The target was a plasmid stabilization protein from Opitutae.

Target sequence: MKVEYHKSFERDLRRVRDQNLLDRVEAVLVELEGSEVLDSIANIKAMKGHPDYFRVRIGGFRLGFKRIGGGVRIIRFLSRGDIYRKFP

Starting nanobody, numbered sequentially rather than by an antibody scheme: QVQLVESGGGLVQAGGSLRLSCAASGSISILNVMGWYRQAPGKERELVAAITFIGDTDYADSVKGRFTISRDNAKNTVYLQMNSLKPEDTAVYYCNFAKYGDYYDGTPAETYWGKGTPVTVSS

Co-folded model of the target and the binder:
């Protein structure tokens, strides 16, 4: 599916110093690009109360994104605690 | 394993323009920074411009307003449009590709380098 990026995602990534964590983020982005439906994505859940917003678990972090026409927009990469306070 | 091929260098008169291209091939990561560095004779290699996978840019002060970096992610290609060229821009221009984590904190991106394309600006 089409994957778009919000500038806030790059800002969040600038704080990550762990290359293994960045490689795992990339693996999820590759899975999203190669998939036609969100149901096939590992470790995905909808954000409670926000049916078009999703997150994928990556260790202690969450990749937050919005379903859009024809794909997704990647918005945040935050710790588990921060994602539920700051996203959507 | 990333290979970088530069093109578009050459000889140009001061005030002229050149467009450099760099095509990346091989195992291309999505989360990357591509850029241009230059090295004049007797000087250290310096950053000219960099662009992230989402299009956020950084420029050396000496080229701001004259040079524009852009990228085509479908072709894995980065471009440097060089306008209003000066003799001081004479150098070998090197394409650079780095994984996103290797670029932060101003540390030079040292993962993969092109062979360089010479640019000579005559007065």
């Amino acid at each position: 599916m089409k994957v778009e990026y919000h500038k806030s995602f790059e800002r969040d990534l600038r704080r990550v110093r762990d290359q293994n964590l960045l490689d795992r983020v990339e693996a999820v982005l590759v899975e999203l690009e190669g998939s036609e439906v969100l149901d096939s994505i590992a470790n995905i859940k909808a954000m409670k109360g926000h049916p078009d917003y999703f997150r994928v678990r990556i260790g202690g972090f969450r990749l937050g994104f919005k379903r859009i026409g024809g794909g997704v927009r990647i918005i945040r990469f935050l710790s588990r605690g921060d994602i539920y306070r700051k996203f959507p | 394993q990333v290979q970088l091929v530069e093109s578009g260098g050459g000889l140009v008169q001061a005030g002229g323009s050149l467009r450099l291209s760099c095509a990346a091939s091989g195992s291309i990561s999505i989360l990357n920074v591509m850029g241009w560095y230059r090295q004049a004779p007797g000087k250290e290699r310096e950053l000219v411009a960099a662009i992230t996978f989402i299009g956020d840019t950084d420029y050396a002060d000496s080229v701001k307003g004259r040079f524009t970096i852009s990228r085509d992610n479908a072709k894995n290609t980065v471009y440097l449009q060089m306008n209003s060229l000066k003799p001081e821009d004479t150098a070998v221009y090197y394409c650079n590709f780095a994984k996103y984590g290797d670029y932060y904190d101003g540390t030079p991106a040292e993962t993969y380098w092109g062979k360089g394309t010479p640019v000579t600006v005559s007065s």

All structures and effects on binding described here came from computational prediction, and none was measured.

The first variant, I30L in CDR1, was predicted to bind much more weakly than the starting design. The binder's I30 had rested against the target's helical residues E26, L29 and V30, with its backbone hydrogen-bonded to E26. The variant could not be placed reliably on the target, so its contacts were unknown. Leucine is about as large and hydrophobic as isoleucine but branches farther from the backbone, which suggested that shape mattered here.

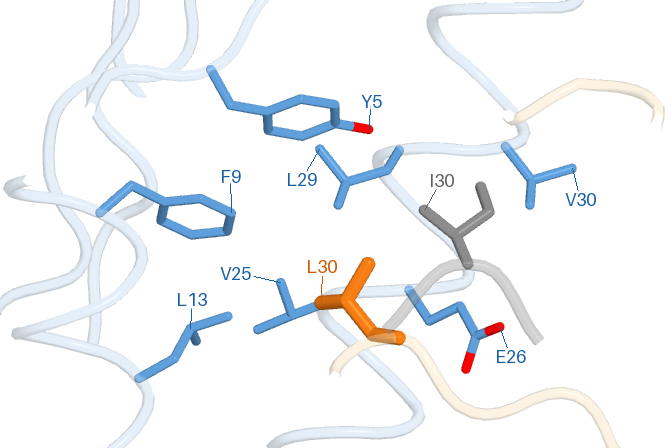
I30L is shown near the target's E26, L29 and V30, with the old side chain in gray, the new one in orange and target residues in blue. In every panel, a dashed line is a polar contact in that particular model; the text follows the consensus of the predictions, so the two can differ.

L31P/Y104D also gave much weaker predicted binding, again without a dependable model of the complex. In the starting design, L31 of CDR1 lay against the target's L13, V25 and L29, while Y104 of CDR3 leaned on the target's R14 and hydrogen-bonded to its backbone. Proline shortens the side chain and constrains the loop, and aspartate lacks an aromatic surface, so either substitution could have been responsible.

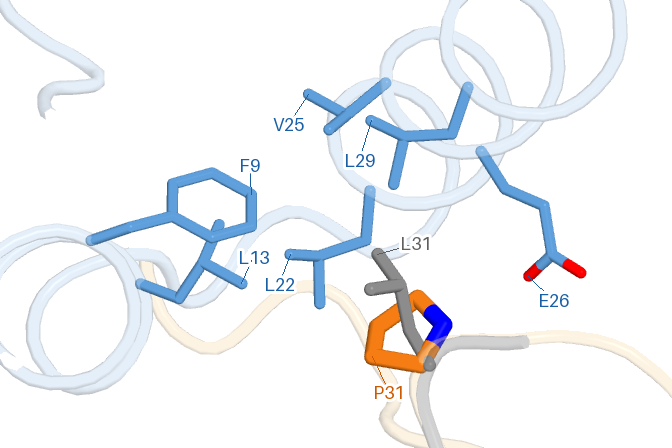
L31P is shown near the target's L13, V25 and L29, with the variant laid onto the earlier design's pose.

For F53G/Y104R, the prediction was likewise a large loss of affinity. F53, in CDR2, had covered a nonpolar patch formed by the target's Y5, F9 and L13. Glycine removed that side chain altogether, and arginine put a positive charge where Y104 had met the target's R14. Both were plausible liabilities, but the binding mode was uncertain and their effects could not be separated.

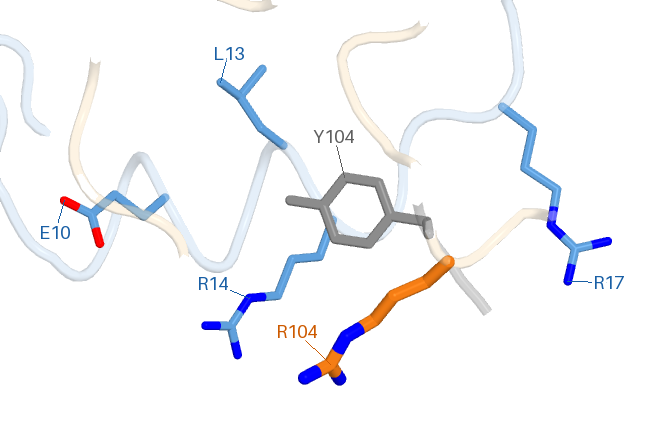
Y104R is shown with the target's E10, L13, R14 and R17.

F53L, tried alone, was predicted to bind more weakly than the starting design. No trustworthy placement emerged, but the result implied that a smaller aliphatic side chain could not replace the flat ring against the target's Y5, F9 and L13.

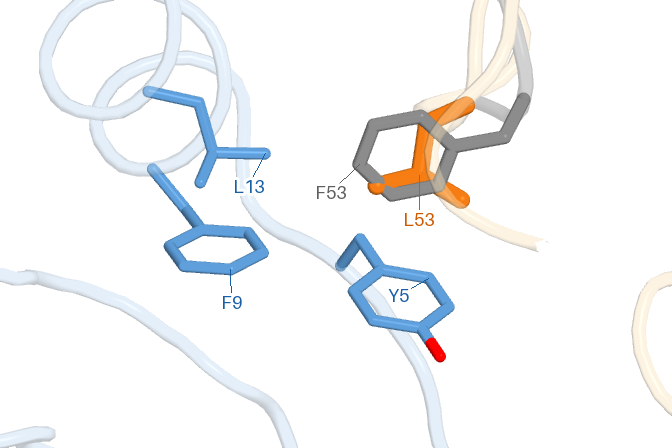
F53L is shown with the target's Y5, F9 and L13.

Arginine at the same position, F53R, also weakened predicted binding and left the arrangement of the complex unresolved. A flexible, charged side chain was presumably a poor match for the nonpolar surface that phenylalanine had covered.

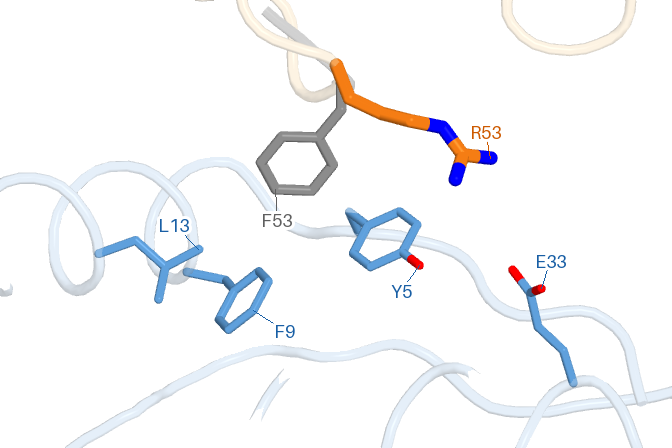
F53R is shown with the target's Y5, F9, L13 and E33.

The CDR1 pair I28V/I30L was expected to bind more weakly as well. The binder's I28 had only grazed the target's E26, whereas I30 had sat well within the interface. The deficit was smaller than with I30L alone, but with neither variant reliably positioned, no structural explanation could be given.

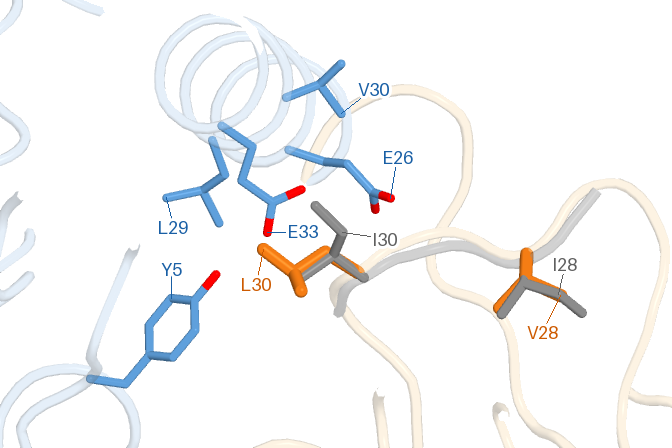
I28V/I30L is shown near the target's E26, L29 and V30, with the variant laid onto the earlier design's pose.

With I30N/Y100D, predicted binding became much weaker. Y100, in CDR3, had hydrogen-bonded to the target's E10 and lain against both E10 and L13. Aspartate risked repelling that glutamate, while asparagine replaced the nonpolar side chain that had faced the target's L29 and V30. These remained conjectures, since the variant had no well-defined binding mode, and the starting design stayed the incumbent.

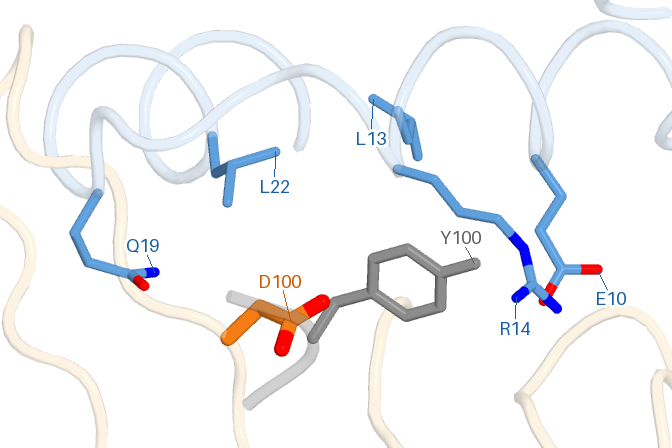
Y100D is shown near the target's E10, L13 and R14, with the variant laid onto the earlier design's pose.

D56S, in CDR2, was predicted to bind more tightly and became the incumbent. The binder's D56 had formed a salt bridge with the target's R14, but it also sat close to the like charge of the target's E10. Serine gave up the salt bridge and hydrogen-bonded to E10 instead. Nearby, the binder's I54 gained contact with the target's H6, although Y104 lost its hydrogen bond to the backbone of R14. Replacing a repulsion with a hydrogen bond apparently outweighed the losses, an illustration that a salt bridge has to be judged together with the charges around it.

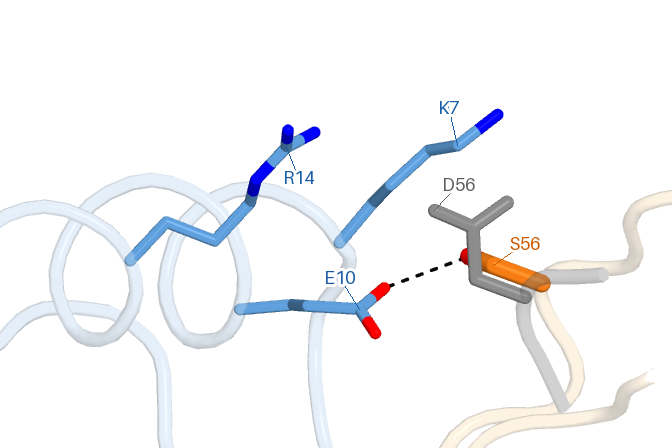
D56S is shown with the target's K7, E10 and R14.

On this new background, L31Y/I54V lowered the predicted affinity. The binder's L31 had touched the target's L13, E26 and L29. Tyrosine kept L13 and E26, exchanged L29 for L22, and hydrogen-bonded to the backbone of L22 and E26. In CDR2, the shorter valine still met the target's Y5 and E10 but no longer reached H6. The binder's I30 also lost the target's V30, and K99 lost its salt bridge with the target's D23. The new hydrogen bonds seemingly did not repay these losses, though neither substitution could be singled out.

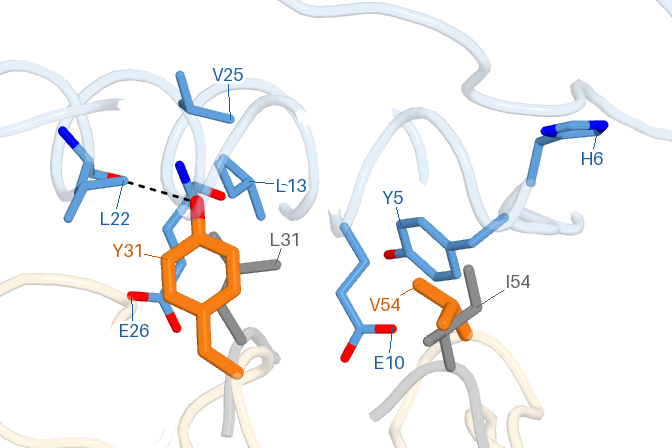
L31Y/I54V is shown with the target's Y5, H6, E10, L13, L22, V25 and E26.

Tighter binding was predicted for Y100F/E110G, both in CDR3, and this variant replaced the incumbent. Y100 had hydrogen-bonded to the side chain and backbone of the target's E10. Phenylalanine lost those bonds but kept the ring against the target's E10, L13 and R14, and the binder's L31 gained contact with the target's F9. Position 110 had no lasting contact with the target as either glutamate or glycine. The hydroxyl of Y100 thus appeared dispensable, but the gain could have come from either substitution.

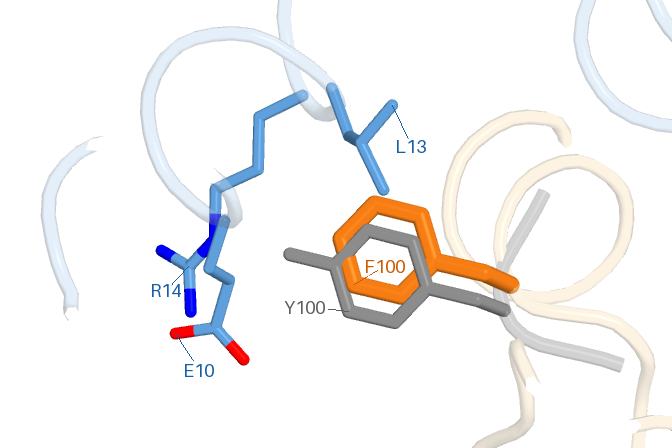
Y100F is shown with the target's E10, L13 and R14.

G101W/G110D was predicted to bind more weakly than the incumbent. G101, in CDR3, had only brushed the target's Q19 and L22, whereas tryptophan pressed against both and reached the target's loop residue R17. However, the salt bridge between the binder's K99 and the target's D23 disappeared, and position 110 still lay clear of the target. The bulky ring may have disturbed the loop, or the restored negative charge may have been unfavorable; added contact was in any case not enough.

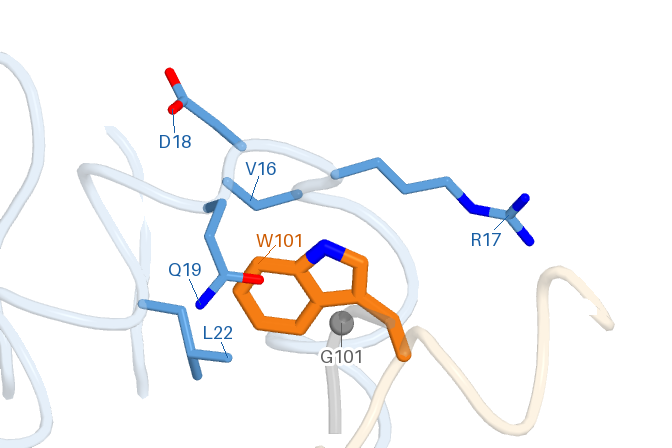
G101W is shown with the target's R17, Q19 and L22.

Another CDR3 pair, D105S/T107S, strengthened predicted binding and was carried forward. Position 105 had only marginal contact with the target's R17 before and after, and position 107 had no consistent contact at all. The differences lay earlier in the loop, where K99 came to rest against the target's Q19, F100 reached the target's L22, and the backbone of G101 hydrogen-bonded to Q19. The substitutions may have let CDR3 settle closer to the target, but their own contacts did not explain the gain.

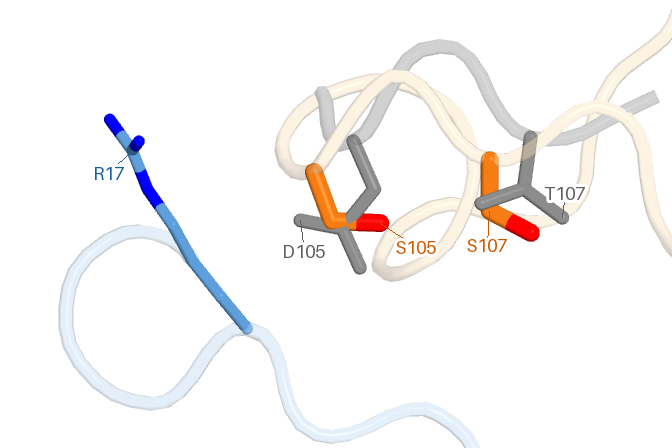
D105S/T107S is shown with the target's R17.

I30S/A109E was expected to bind more weakly than this new incumbent. Serine kept the backbone hydrogen bond to the target's E26 and added one from its side chain, and the binder's neighboring S29 also bonded to E26. Lost, however, was the close fit of isoleucine against the target's E26 and L29. Position 109, in CDR3, stayed away from the target. Polar bonds seemed a poor exchange for that nonpolar contact, in keeping with the other substitutions of I30, although the added glutamate could also have contributed.

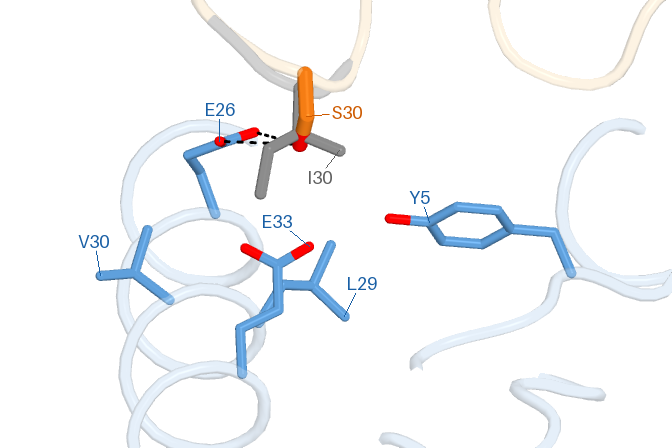
I30S is shown with the target's E26, L29 and V30.

L31P, now tested alone, was predicted to bind far more weakly. In the incumbent, L31 nestled among the target's F9, L13, V25 and L29 and made a backbone hydrogen bond to E26. Proline retained only L13, while the binder's I30 lost its close fit against E26 and F100 withdrew from the target's L22. With a short ring and no amide hydrogen, proline could probably neither fill the hydrophobic site nor preserve the backbone interaction.

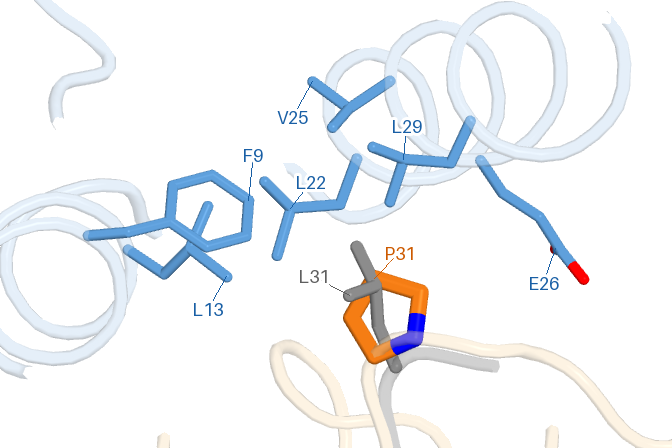
L31P is shown with the target's F9, L13, V25, E26 and L29.

A large drop in predicted affinity also followed L31H/S105D, and the binder shifted on the target. Histidine hydrogen-bonded to the target's Y5 and touched E26 and L29, but gave up F9, L13 and V25 and the backbone bond to E26. The restored aspartate at 105 skimmed the target's Q19 instead of R17. The binder's S29 and Y104 gained hydrogen bonds to the target's E26 and E10, respectively, but I30 lost its hold on E26, and F53 lost the target's F9. Together with the tyrosine and proline variants, this suggested that the site favored leucine's aliphatic shape, although S105D may have shared in the loss.

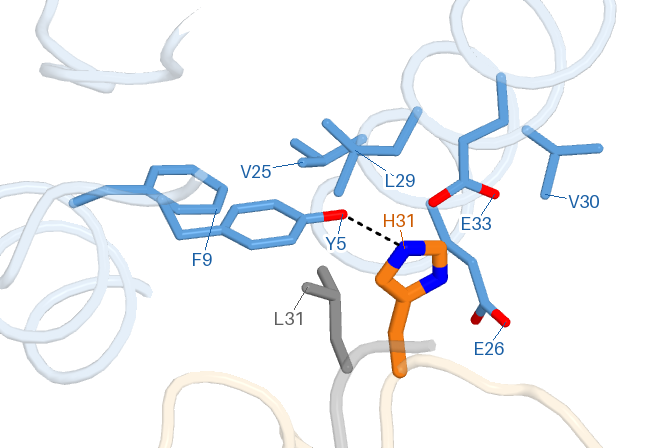
L31H is shown with the target's Y5, F9, V25, E26 and L29.

For F53R/Y104F, binding was computed to be weaker than for the incumbent. Arginine stayed against the target's Y5 but abandoned F9 and L13, and phenylalanine at 104 kept contact with the target's R14 without the tyrosine's hydrogen bond. The binder's I30 gained the target's V30 and E33, whereas L31, I54 and K99 lost the target's V25, H6 and Q19, respectively. The result agreed with that of F53R alone, and left the value of the Y104 hydroxyl undetermined.

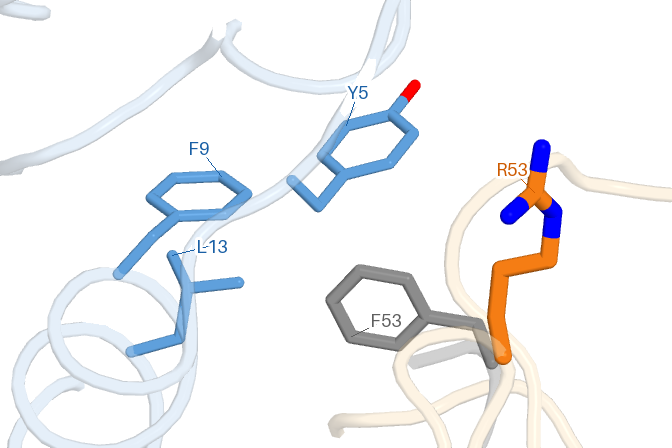
F53R is shown with the target's Y5, F9 and L13.

The single substitution F100K made predicted binding much weaker. F100 had spanned the target's E10, L13, R14 and L22. Lysine kept E10 and L13 and formed a salt bridge with E10, but lost R14 and L22. The effect spread to the other binder loops: L31 lost its backbone bond to the target's E26, F53 lost L13, and I54 lost H6. A complementary charge apparently could not replace the broad surface of a ring.

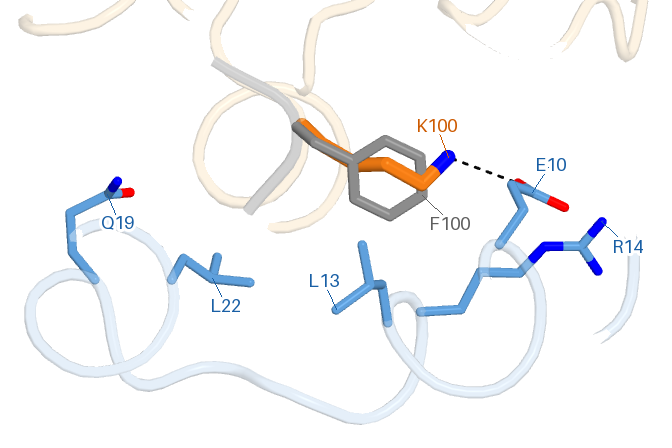
F100K is shown with the target's E10, L13, R14 and L22.

The opposite charge, F100D, was also predicted to bind much more weakly. Aspartate made only glancing contact with the target's L13, Q19 and L22, and no longer lay against E10 or R14. Since tyrosine and phenylalanine had both been accommodated, the position seemed to call for an uncharged aromatic side chain.

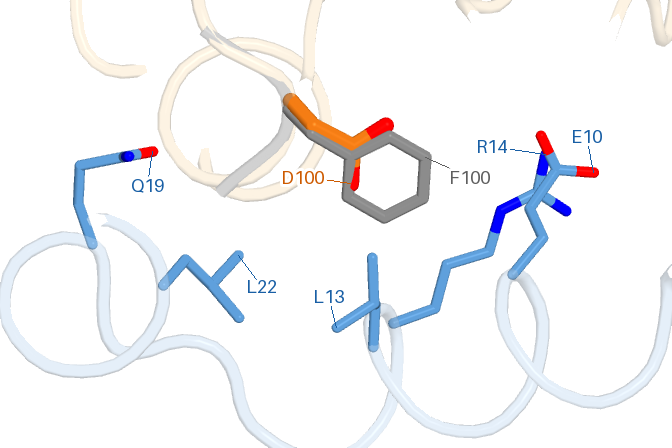
F100D is shown with the target's E10, L13, R14, Q19 and L22.

F53Y led to weaker predicted binding than the incumbent. Tyrosine remained against the target's Y5 but lost F9 and L13, and the binder's F100 lost the target's L22. The added hydroxyl probably displaced the ring from its nonpolar seat. Alongside the glycine, leucine and arginine variants, this pointed to a preference for phenylalanine itself.

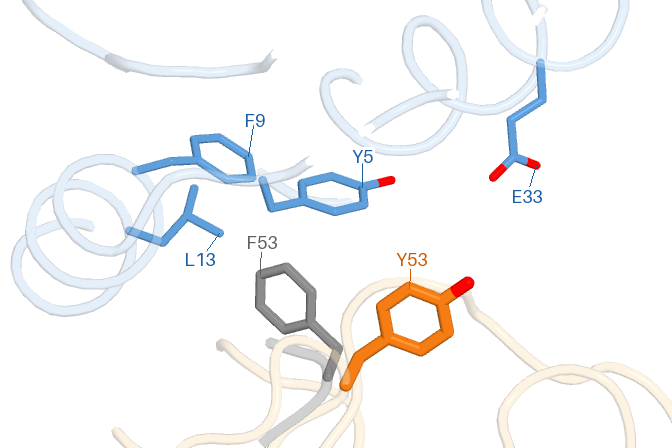
F53Y is shown with the target's Y5, F9, L13 and E33.

The best design overall therefore carried D56S/Y100F/D105S/T107S/E110G. It was predicted to bind much more tightly than the starting nanobody, and its interface was modelled with confidence.

Its sequence was: QVQLVESGGGLVQAGGSLRLSCAASGSISILNVMGWYRQAPGKERELVAAITFIGSTDYADSVKGRFTISRDNAKNTVYLQMNSLKPEDTAVYYCNFAKFGDYYSGSPAGTYWGKGTPVTVSS

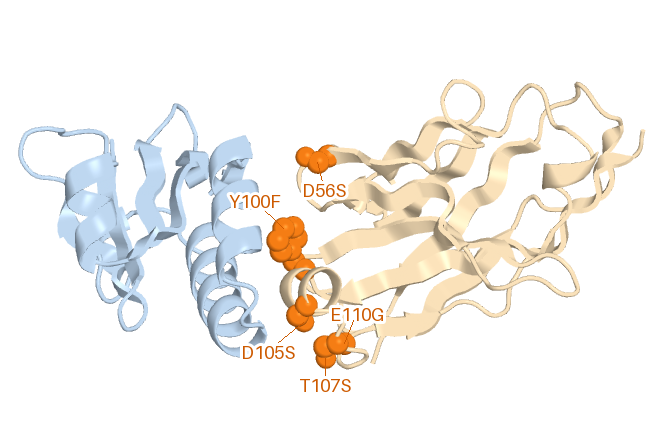
The whole final complex is shown with the target in pale blue, the binder in pale orange and the side chains that differ from the start as orange spheres.

Taken together, the predictions favored close nonpolar coverage of the target's Y5, F9, L13, L22, V25 and L29. On the binder, this meant isoleucine at 30, leucine at 31, phenylalanine at 53 and an aromatic ring at 100, where the best design had phenylalanine. Around that core, they favored small, neutral hydrogen-bonding side chains facing the target's E10, as with the binder's T52 and S56. The best design also held I54 against the target's Y5, H6, K7 and E10, Y104 against R14, and K99 in a salt bridge with D23, while the backbones of G101 and D102 bonded to the target's Q19; none of these positions was tested alone. Serines at 105 and 107 and glycine at 110 accompanied predicted gains, perhaps indirectly. The predictions disfavored an acidic residue next to the target's E10, charges at binder positions 53 and 100, proline at 31, and even conservative changes at 30 and 53. New hydrogen bonds or salt bridges did not appear to compensate for losing the nonpolar core.